# A nanobody against a DUF3081 protein, swap by swap

The surface this nanobody covers combines a helical face, several strand residues and a loop rich in aromatic and acidic side chains. It belongs to a DUF3081 domain-containing protein from Gammaproteobacteria. All structures and outcomes here are computed, and no binding has been measured.

Target sequence: MALHKYLSIFNRVIEHGERRNDKYHSHGLTAWHDFEGYTCFIGYRELTMTIYFHNKYTYDTPDRQTLTEFETLIDQLTNDKAFHG

Starting nanobody: QVQLVESGGGLVQAGGSLRLSCAASGNLYFIHAVGWYRQTPGSQRELVATIFAVGNRFAGNTNYVDSVKGRFTISGDNAKNTVYLQMSSLKPEDTAVYYCNLKQFSEGGLYIEAYWGQGTQVTVSS

Predicted complex (target, then binder):
């Protein structure tokens, strides 16, 4: 799975999203990070994607439908000219 | 490649102040976070403070460990790609080598990478 699209989306949500309680919100996604910056998170509903230092990641959801919706949204935003500006 | 140069360390009396600088240069693409860490002999390097970037500007979250809250302030100057640690009300236990760490996303956003400076000594005399 290509990690670069997720980090690109993460960065855009941080840059353009609404900041609430140290989290950034845009287009149904939430982006946040740990205290030190070694770990980044992308949230979609109950799903949390955790992106670790050294190009590793995990998902935290048992629900396949939510994962499918998340991946569809990521693909849509990756190609969305307005979202990337 | 990214280079980090710390400066501003030295000898200071307890209660005094110092400002550390961390100047970044090289291939800076998407800066994520810059942190200050410190280390005493025989101990592991520990976090002091972090400032996060938003759109390559040092305007994101700032985080401090409890032992320095209210005494240290982390800030950045985007035009100079420099992050500062303003240290006030210094105590002998703040004596350490202070290191700068920069985390960024690679050019294509493919991964997170991190860089360390060489460190600057801070010595607080009682």
């Amino acid at each position: 799975m290509a990690l670069h699209k997720y980090l690109s989306i993460f960065n855009r949500v941080i840059e353009h999203g609404e900041r609430r309680n140290d989290k950034y919100h845009s287009h149904g996604l939430t982006a946040w990070h740990d205290f030190e910056g070694y770990t980044c998170f992308i949230g979609y509903r109950e799903l949390t994607m955790t992106i670790y230092f050294h190009n590793k990641y995990t998902y935290d959801t048992p629900d396949r439908q939510t994962l499918t919706e998340f991946e569809t949204l990521i693909d849509q935003l990756t190609n969305d000219k307005a979202f990337h500006g | 490649q990214v280079q980090l140069v710390e400066s501003g360390g030295g000898l200071v009396q307890a209660g005094g102040s110092l400002r550390l600088s961390c100047a970044a240069s090289g291939n800076l693409y998407f800066i994520h976070a810059v942190g200050w860490y410190r280390q005493t002999p025989g101990s592991q390097r520990e976090l002091v403070a972090t400032i996060f970037a938003v759109g390559n500007r040092f305007a994101g979250n700032t985080n401090y460990v409890d032992s320095v809250k209210g005494r240290f302030t982390i800030s950045g100057d985007n035009a100079k790609n420099t992050v500062y640690l303003q240290m006030s009300s210094l105590k002998p236990e703040d004596t350490a080598v202070y290191y700068c760490n920069l985390k960024q996303f690679s050019e294509g956003g493919l991964y997170i990478e991190a860089y360390w400076g060489q460190g600057t000594q801070v010595t607080v005399s009682s």

Numbering is sequential along each chain and follows no antibody scheme. On the target, the helical face includes His4, Leu7, Phe10, Asn11, Ile14 and Glu15, and the loop runs from Asp34 to Tyr38, just after the strand residue His33. The binder meets this surface with its three variable loops (CDR1 to CDR3) and part of its framework. Every swap is made in the binder, and each mutant is built from and compared with the incumbent, the best design so far.

## Phe52 to Leu

Swapping Phe52 to Leu in CDR2 is expected to hurt severely. The phenyl ring lies against the target's His33, Phe35, Glu36 and Gly37, and with leucine the binder can no longer be placed reliably. Leucine is also hydrophobic, so the missing property is probably the broad, flat face of the ring. Phe52 stays.

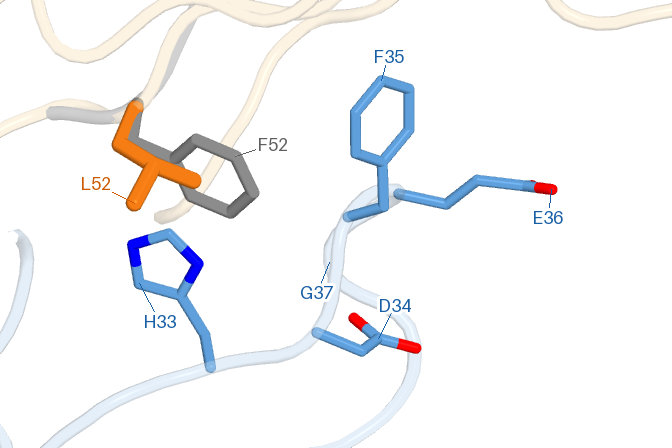
Phe52 to Leu, laid onto the earlier design's pose, with the old side chain gray, the new one orange and target residues His33 to Gly37 blue. Dashes in these pictures mark polar contacts in a single prediction; only those that persist from model to model count as bonds in the text.

## Phe52 to Met

The Phe52 to Met mutant scores far below the incumbent and is dropped. No dependable arrangement replaces the ring's contacts with the target's His33 and adjoining loop. A flexible nonpolar chain apparently cannot stand in for a rigid aromatic plane.

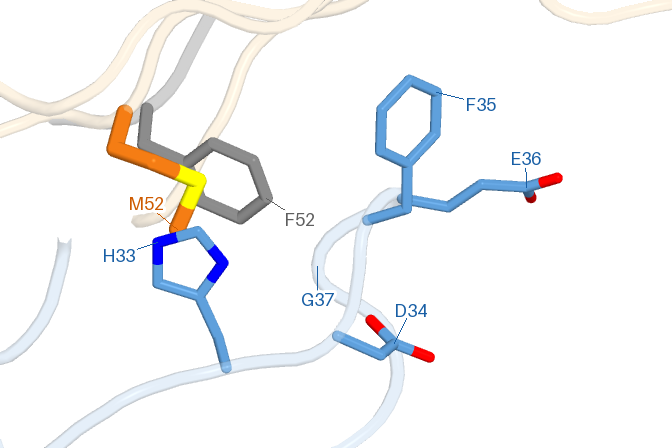
Phe52 to Met beside target residues His33 to Gly37.

## Thr50 to Ser, Phe52 to Leu, Ala114 to Gly

Together, Thr50 to Ser, Phe52 to Leu and Ala114 to Gly are predicted to be very harmful. In the incumbent, Thr50 of CDR2 grazes the target's Phe35 and Glu36, and Ala114 of CDR3 rests on the target's Phe53. The mutant has no trustworthy binding mode and is discarded. Since Leu52 alone does as much, the other two swaps cannot be judged.

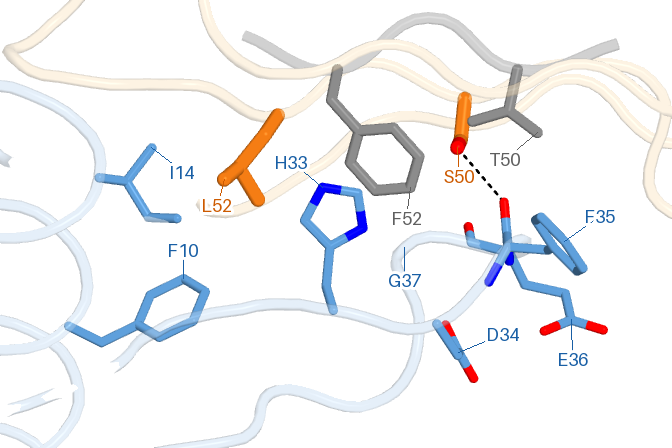
Phe52 to Leu and Thr50 to Ser, with target Phe10, Ile14 and His33 to Gly37.

## Leu28 to Ile, Phe52 to Leu, Ala114 to Ser

With Leu28 to Ile, Phe52 to Leu and Ala114 to Ser, the modelled interface deteriorates sharply. Leu28 in CDR1 has no consistent partner, while serine adds a hydroxyl where Ala114 meets the target's Phe53. The binder's placement becomes uncertain, which losing the Phe52 ring would suffice to explain. None of the swaps is kept.

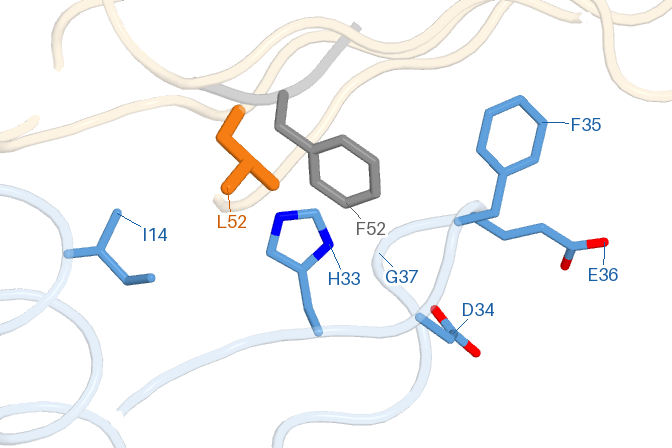
Phe52 to Leu near target Ile14 and His33 to Gly37.

## Gly55 to Leu

Gly55 to Leu in CDR2 is predicted to be harmless, scoring about level with the incumbent. Glycine only brushes the target's Glu15, whereas leucine settles against it. A nonpolar group may gain little from lying on a charged side chain, and the incumbent keeps its glycine.

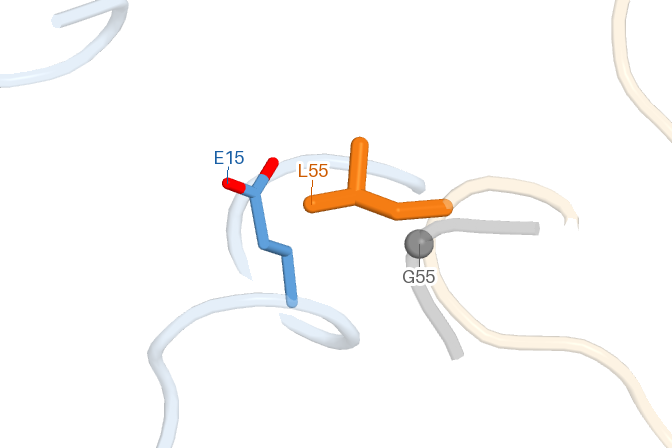
Gly55 to Leu beside target Glu15.

## Phe52 to Leu, Gly55 to Ile, Gly109 to Thr

The combination of Phe52 to Leu, Gly55 to Ile and Gly109 to Thr is expected to reduce affinity greatly. Both glycines make only faint contact, Gly55 with the target's Glu15 and Gly109, in CDR3, with its Leu3, His4 and Leu7. Giving them side chains does not make up for the missing ring, as no reliable complex emerges. The starting design remains the incumbent.

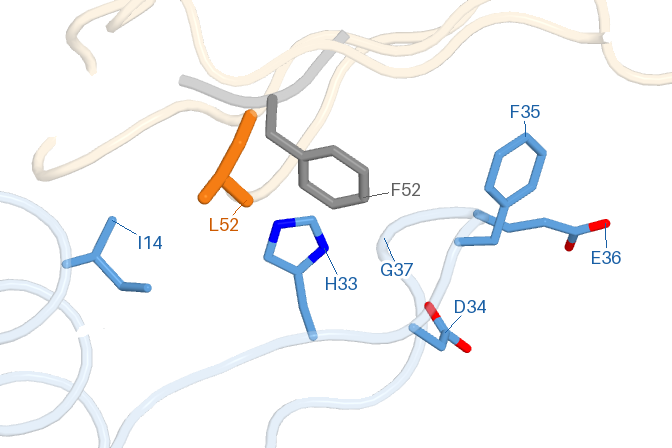
Phe52 to Leu with target Ile14 and the stretch from His33 to Gly37.

## Leu110 to Lys

Leu110 to Lys in CDR3 is expected to help, and this mutant becomes the incumbent. Leucine lies against the target's His4, while lysine only skims His4, Leu7 and Asn55. Elsewhere, binder Val54 gains contact with target Tyr24, binder Asn61 gains a hydrogen bond to the backbone of target Asp22, and binder Phe52 loses its packing with target Glu36.

Lysine may suit a partly solvated position better than leucine, but the local contacts alone do not explain the gain.

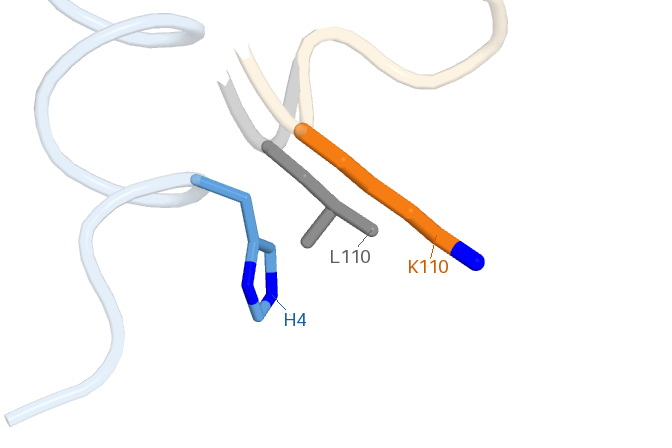
Leu110 to Lys beside target His4.

## His32 to Asn, Val54 to Ala, Glu107 to Asp

A mutant carrying His32 to Asn, Val54 to Ala and Glu107 to Asp scores far below the incumbent. His32 in CDR1 nestles among the target's Phe10, His33, Gly37 and Cys40 and hydrogen-bonds to the Gly37 backbone. Asparagine keeps that bond and adds one to His33, but gives up the packing. In CDR2, alanine scarcely reaches the target's Ile14 and Tyr24, which valine covers. Position 107 in CDR3 has no stable contact in either form.

Binder Thr50 gains a hydrogen bond to the backbone of target Phe35, but binder Phe52 loses its packing with that residue, and binder Asn61 disengages from target His33. Lost packing seems to outweigh the new bonds, though no single swap can be blamed. All three are dropped.

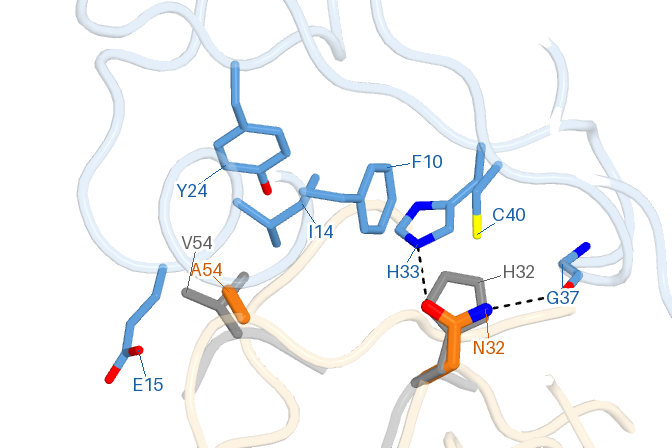
His32 to Asn and Val54 to Ala among target Phe10, Ile14, Tyr24, His33, Gly37 and Cys40.

## Val54 to Trp

Val54 to Trp is predicted to be very harmful. Tryptophan keeps contact with the target's Ile14 but trades Tyr24 for Glu15. The indole is plausibly too bulky to sit where valine bridges helix and strand, and valine is retained.

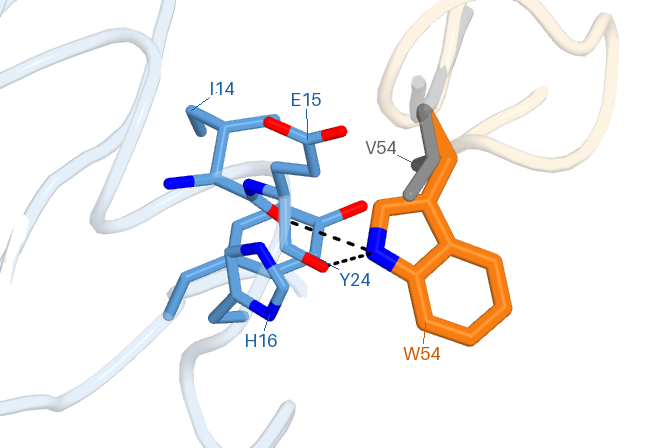
Val54 to Trp with target Ile14, Glu15, His16 and Tyr24.

## Asn101 to Asp, Lys103 to Tyr, Phe105 to Gly

The CDR3 swaps Asn101 to Asp, Lys103 to Tyr and Phe105 to Gly are expected to hurt badly. In the incumbent, Asn101 grazes target Tyr38, Lys103 lies along target Gly37 and Tyr38 while bonding to the Glu36 backbone, and Phe105 covers target Leu7, Phe10, Asn11 and Cys40.

The mutant cannot be positioned with confidence and is set aside. Removing a ring from a largely hydrophobic patch is a likely cause, as is making the binder more negative near an acidic loop, but these effects cannot be separated.

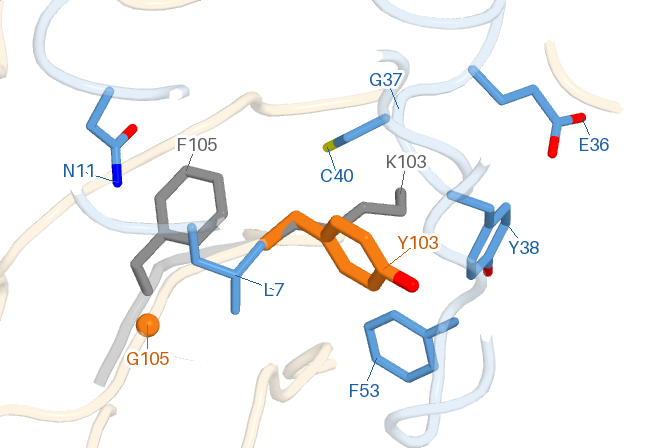
Lys103 to Tyr and Phe105 to Gly, laid onto the earlier design's pose, with target Leu7, Asn11, Glu36 to Tyr38, Cys40 and Phe53.

## Tyr111 to Phe

Tyr111 to Phe in CDR3 leaves predicted binding essentially unchanged. Tyrosine lightly touches the target's Leu7 and Asn55, and phenylalanine sits more closely on Asn55. The hydroxyl appears dispensable, but its removal brings no advantage and is not carried forward.

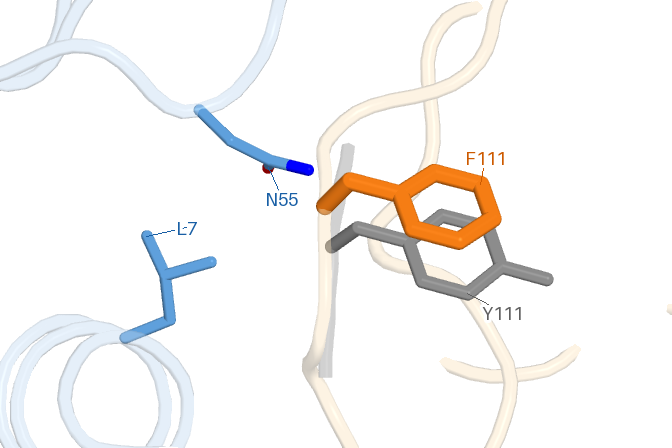
Tyr111 to Phe near target Leu7 and Asn55.

## His32 to Arg

His32 to Arg is expected to reduce affinity. Arginine still meets the target's Phe10 and Cys40, but loses His33, Gly37 and the backbone hydrogen bond, and binder Val54 parts from target Tyr24. The long side chain seems to supply some of the packing without placing a donor where histidine does. Histidine stays.

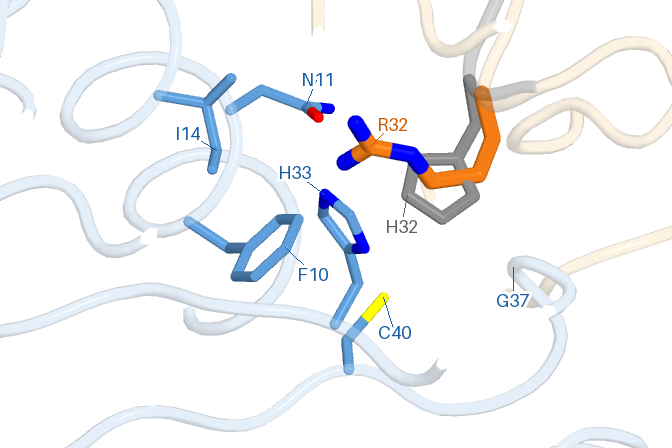
His32 to Arg among target Phe10, Asn11, Ile14, His33, Gly37 and Cys40.

## His32 to Gln

On swapping His32 to Gln, the modelled interface deteriorates drastically. Histidine's seat around the target's Phe10 and Gly37 gives way to an uncertain placement of the whole binder, and the swap is rejected. Glutamine can mimic some of histidine's hydrogen bonding, so this site probably needs a donor and a compact ring together.

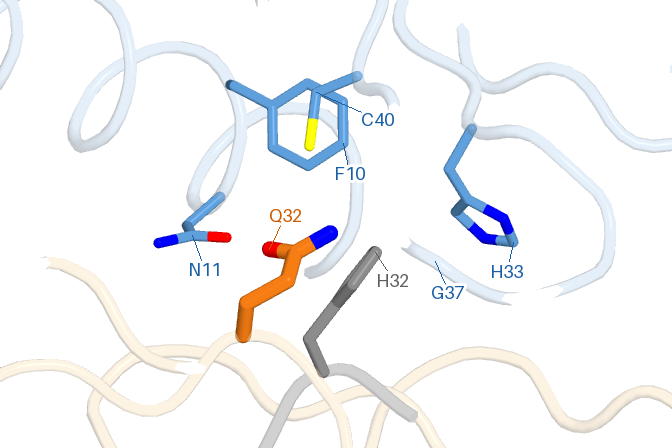
His32 to Gln with target Phe10, Asn11, His33, Gly37 and Cys40.

## Phe30 to Ile

The CDR1 mutant Phe30 to Ile scores above the incumbent and replaces it, so Ile30 joins Lys110. Phenylalanine has no persistent contact, whereas isoleucine just reaches the target's Asn11. So light a touch hardly explains the gain, and the branched side chain may instead favor a useful loop shape.

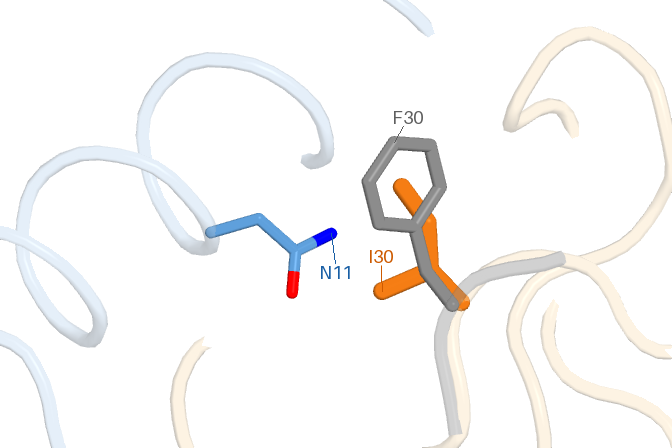
Phe30 to Ile beside target Asn11.

## Glu113 to Gln

Glu113 to Gln in CDR3 is predicted to be neutral. Either side chain makes only glancing contact with the target's Phe53, suggesting that the charge matters little here. The incumbent keeps Glu113.

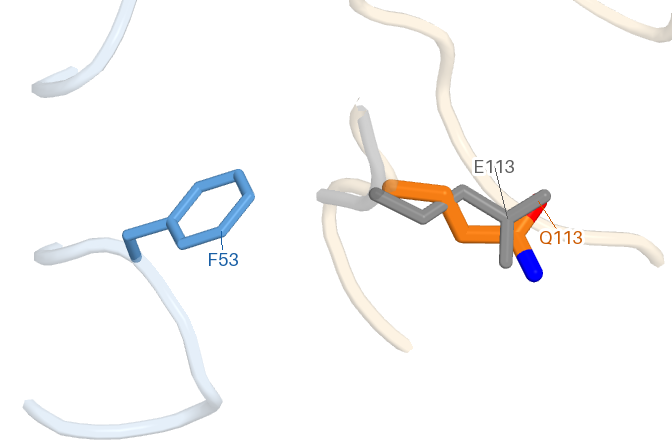
Glu113 to Gln near target Phe53.

## Phe52 to Leu, with Ile30 and Lys110 in place

In this background, Phe52 to Leu is expected to reduce affinity steeply. The incumbent's ring rests on the target's His33, Phe35 and Gly37, and the mutant again lacks a credible binding geometry. The gains elsewhere do not appear to relieve the dependence on Phe52, which is retained.

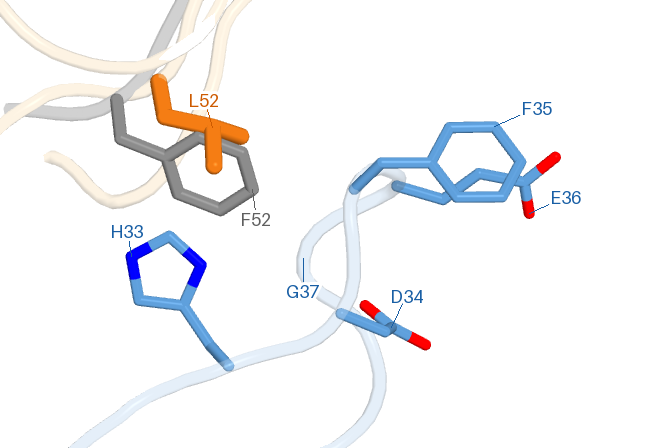
Phe52 to Leu alongside target residues His33 to Gly37.

## Val54 to Met

Val54 to Met is expected to hurt. Methionine holds on to the target's Tyr24 but lets go of Ile14, the reverse of tryptophan. Touching both at once may be what counts, and the swap is not kept.

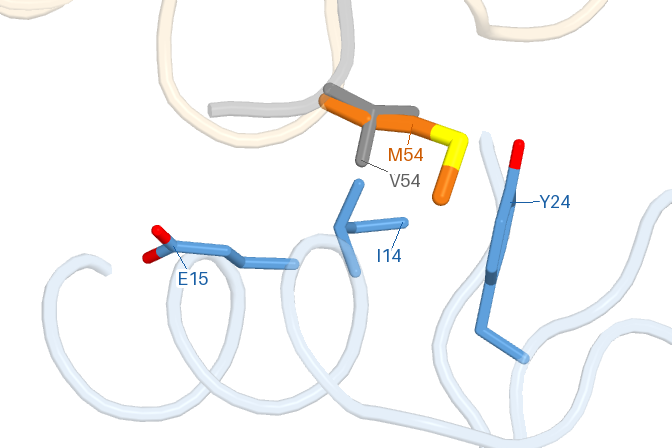
Val54 to Met with target Ile14, Glu15 and Tyr24.

## Val54 to Ile, Gly109 to Ser, Ile112 to Val

With Val54 to Ile, Gly109 to Ser and Ile112 to Val, the modelled interface improves, and all three are kept. Ile54 retains the target's Ile14 and Tyr24 and adds Glu15. In CDR3, Ser109 sits against target Leu7, which glycine only brushes. Val112 preserves the contact with target Phe53, adds Leu7, and hydrogen-bonds through its own backbone to target Asn55.

At target Glu36, binder Tyr37 gains packing while binder Lys103 loses its bond to the backbone. A closer fit along the helical face may underlie the gain, but the credit belongs to the swaps as a group.

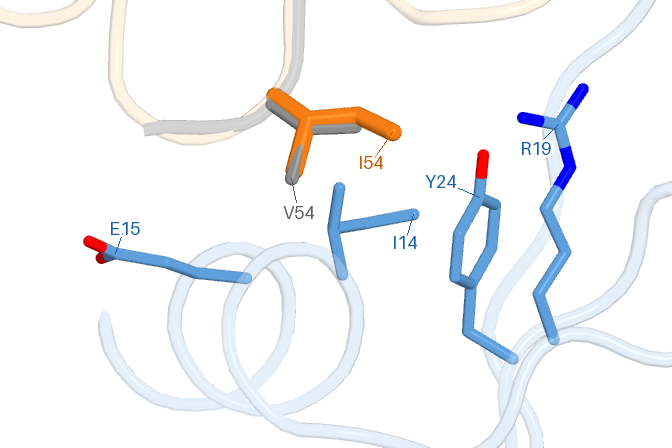
Val54 to Ile with target Ile14, Glu15, Arg19 and Tyr24.

## The resulting design

The best design overall carries Phe30 to Ile, Val54 to Ile, Gly109 to Ser, Leu110 to Lys and Ile112 to Val. It scores far above the starting nanobody, and its interface is predicted with confidence.

Final nanobody: QVQLVESGGGLVQAGGSLRLSCAASGNLYIIHAVGWYRQTPGSQRELVATIFAIGNRFAGNTNYVDSVKGRFTISGDNAKNTVYLQMSSLKPEDTAVYYCNLKQFSEGSKYVEAYWGQGTQVTVSS

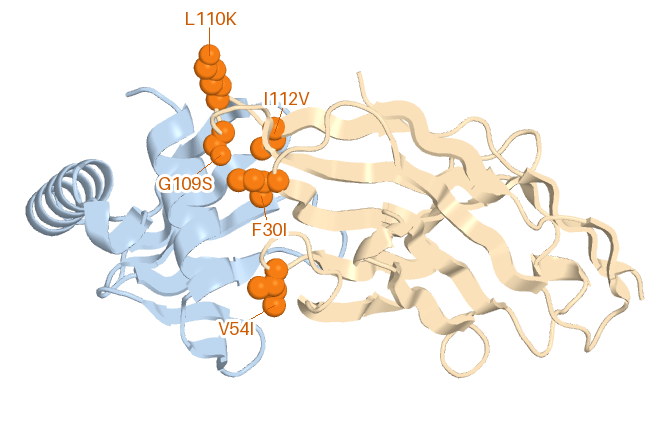
The whole final complex, with the target pale blue, the binder pale orange and the side chains that differ from the start as orange spheres.

## What this target wants from a binder

The predictions favor two rings at the core of the interface: binder Phe52 against the target's His33, Phe35 and Gly37, and binder His32 combining packing around target Phe10 and Cys40 with a hydrogen bond to the Gly37 backbone. Binder Phe105 and Lys103 also look worth keeping, though they are only changed as part of a group. The framework residues Tyr37, Leu47, Asn61 and Asn63, all untested, add packing and hydrogen bonds around the target's loop and nearby strands.

At binder position 54, the preference appears to be for a compact, beta-branched hydrophobe, valine or isoleucine, that spans target Ile14 and Tyr24. Ile30 and Lys110 are each favored, and Ser109 and Val112 are favored in company with Ile54. Positions 55, 111 and 113 tolerate the single swaps tried without benefit.

The predictions argue against aliphatic replacements for Phe52, amides or arginine in place of His32, and long or bulky side chains at position 54. On this surface, shape appears to matter as much as matching polarity.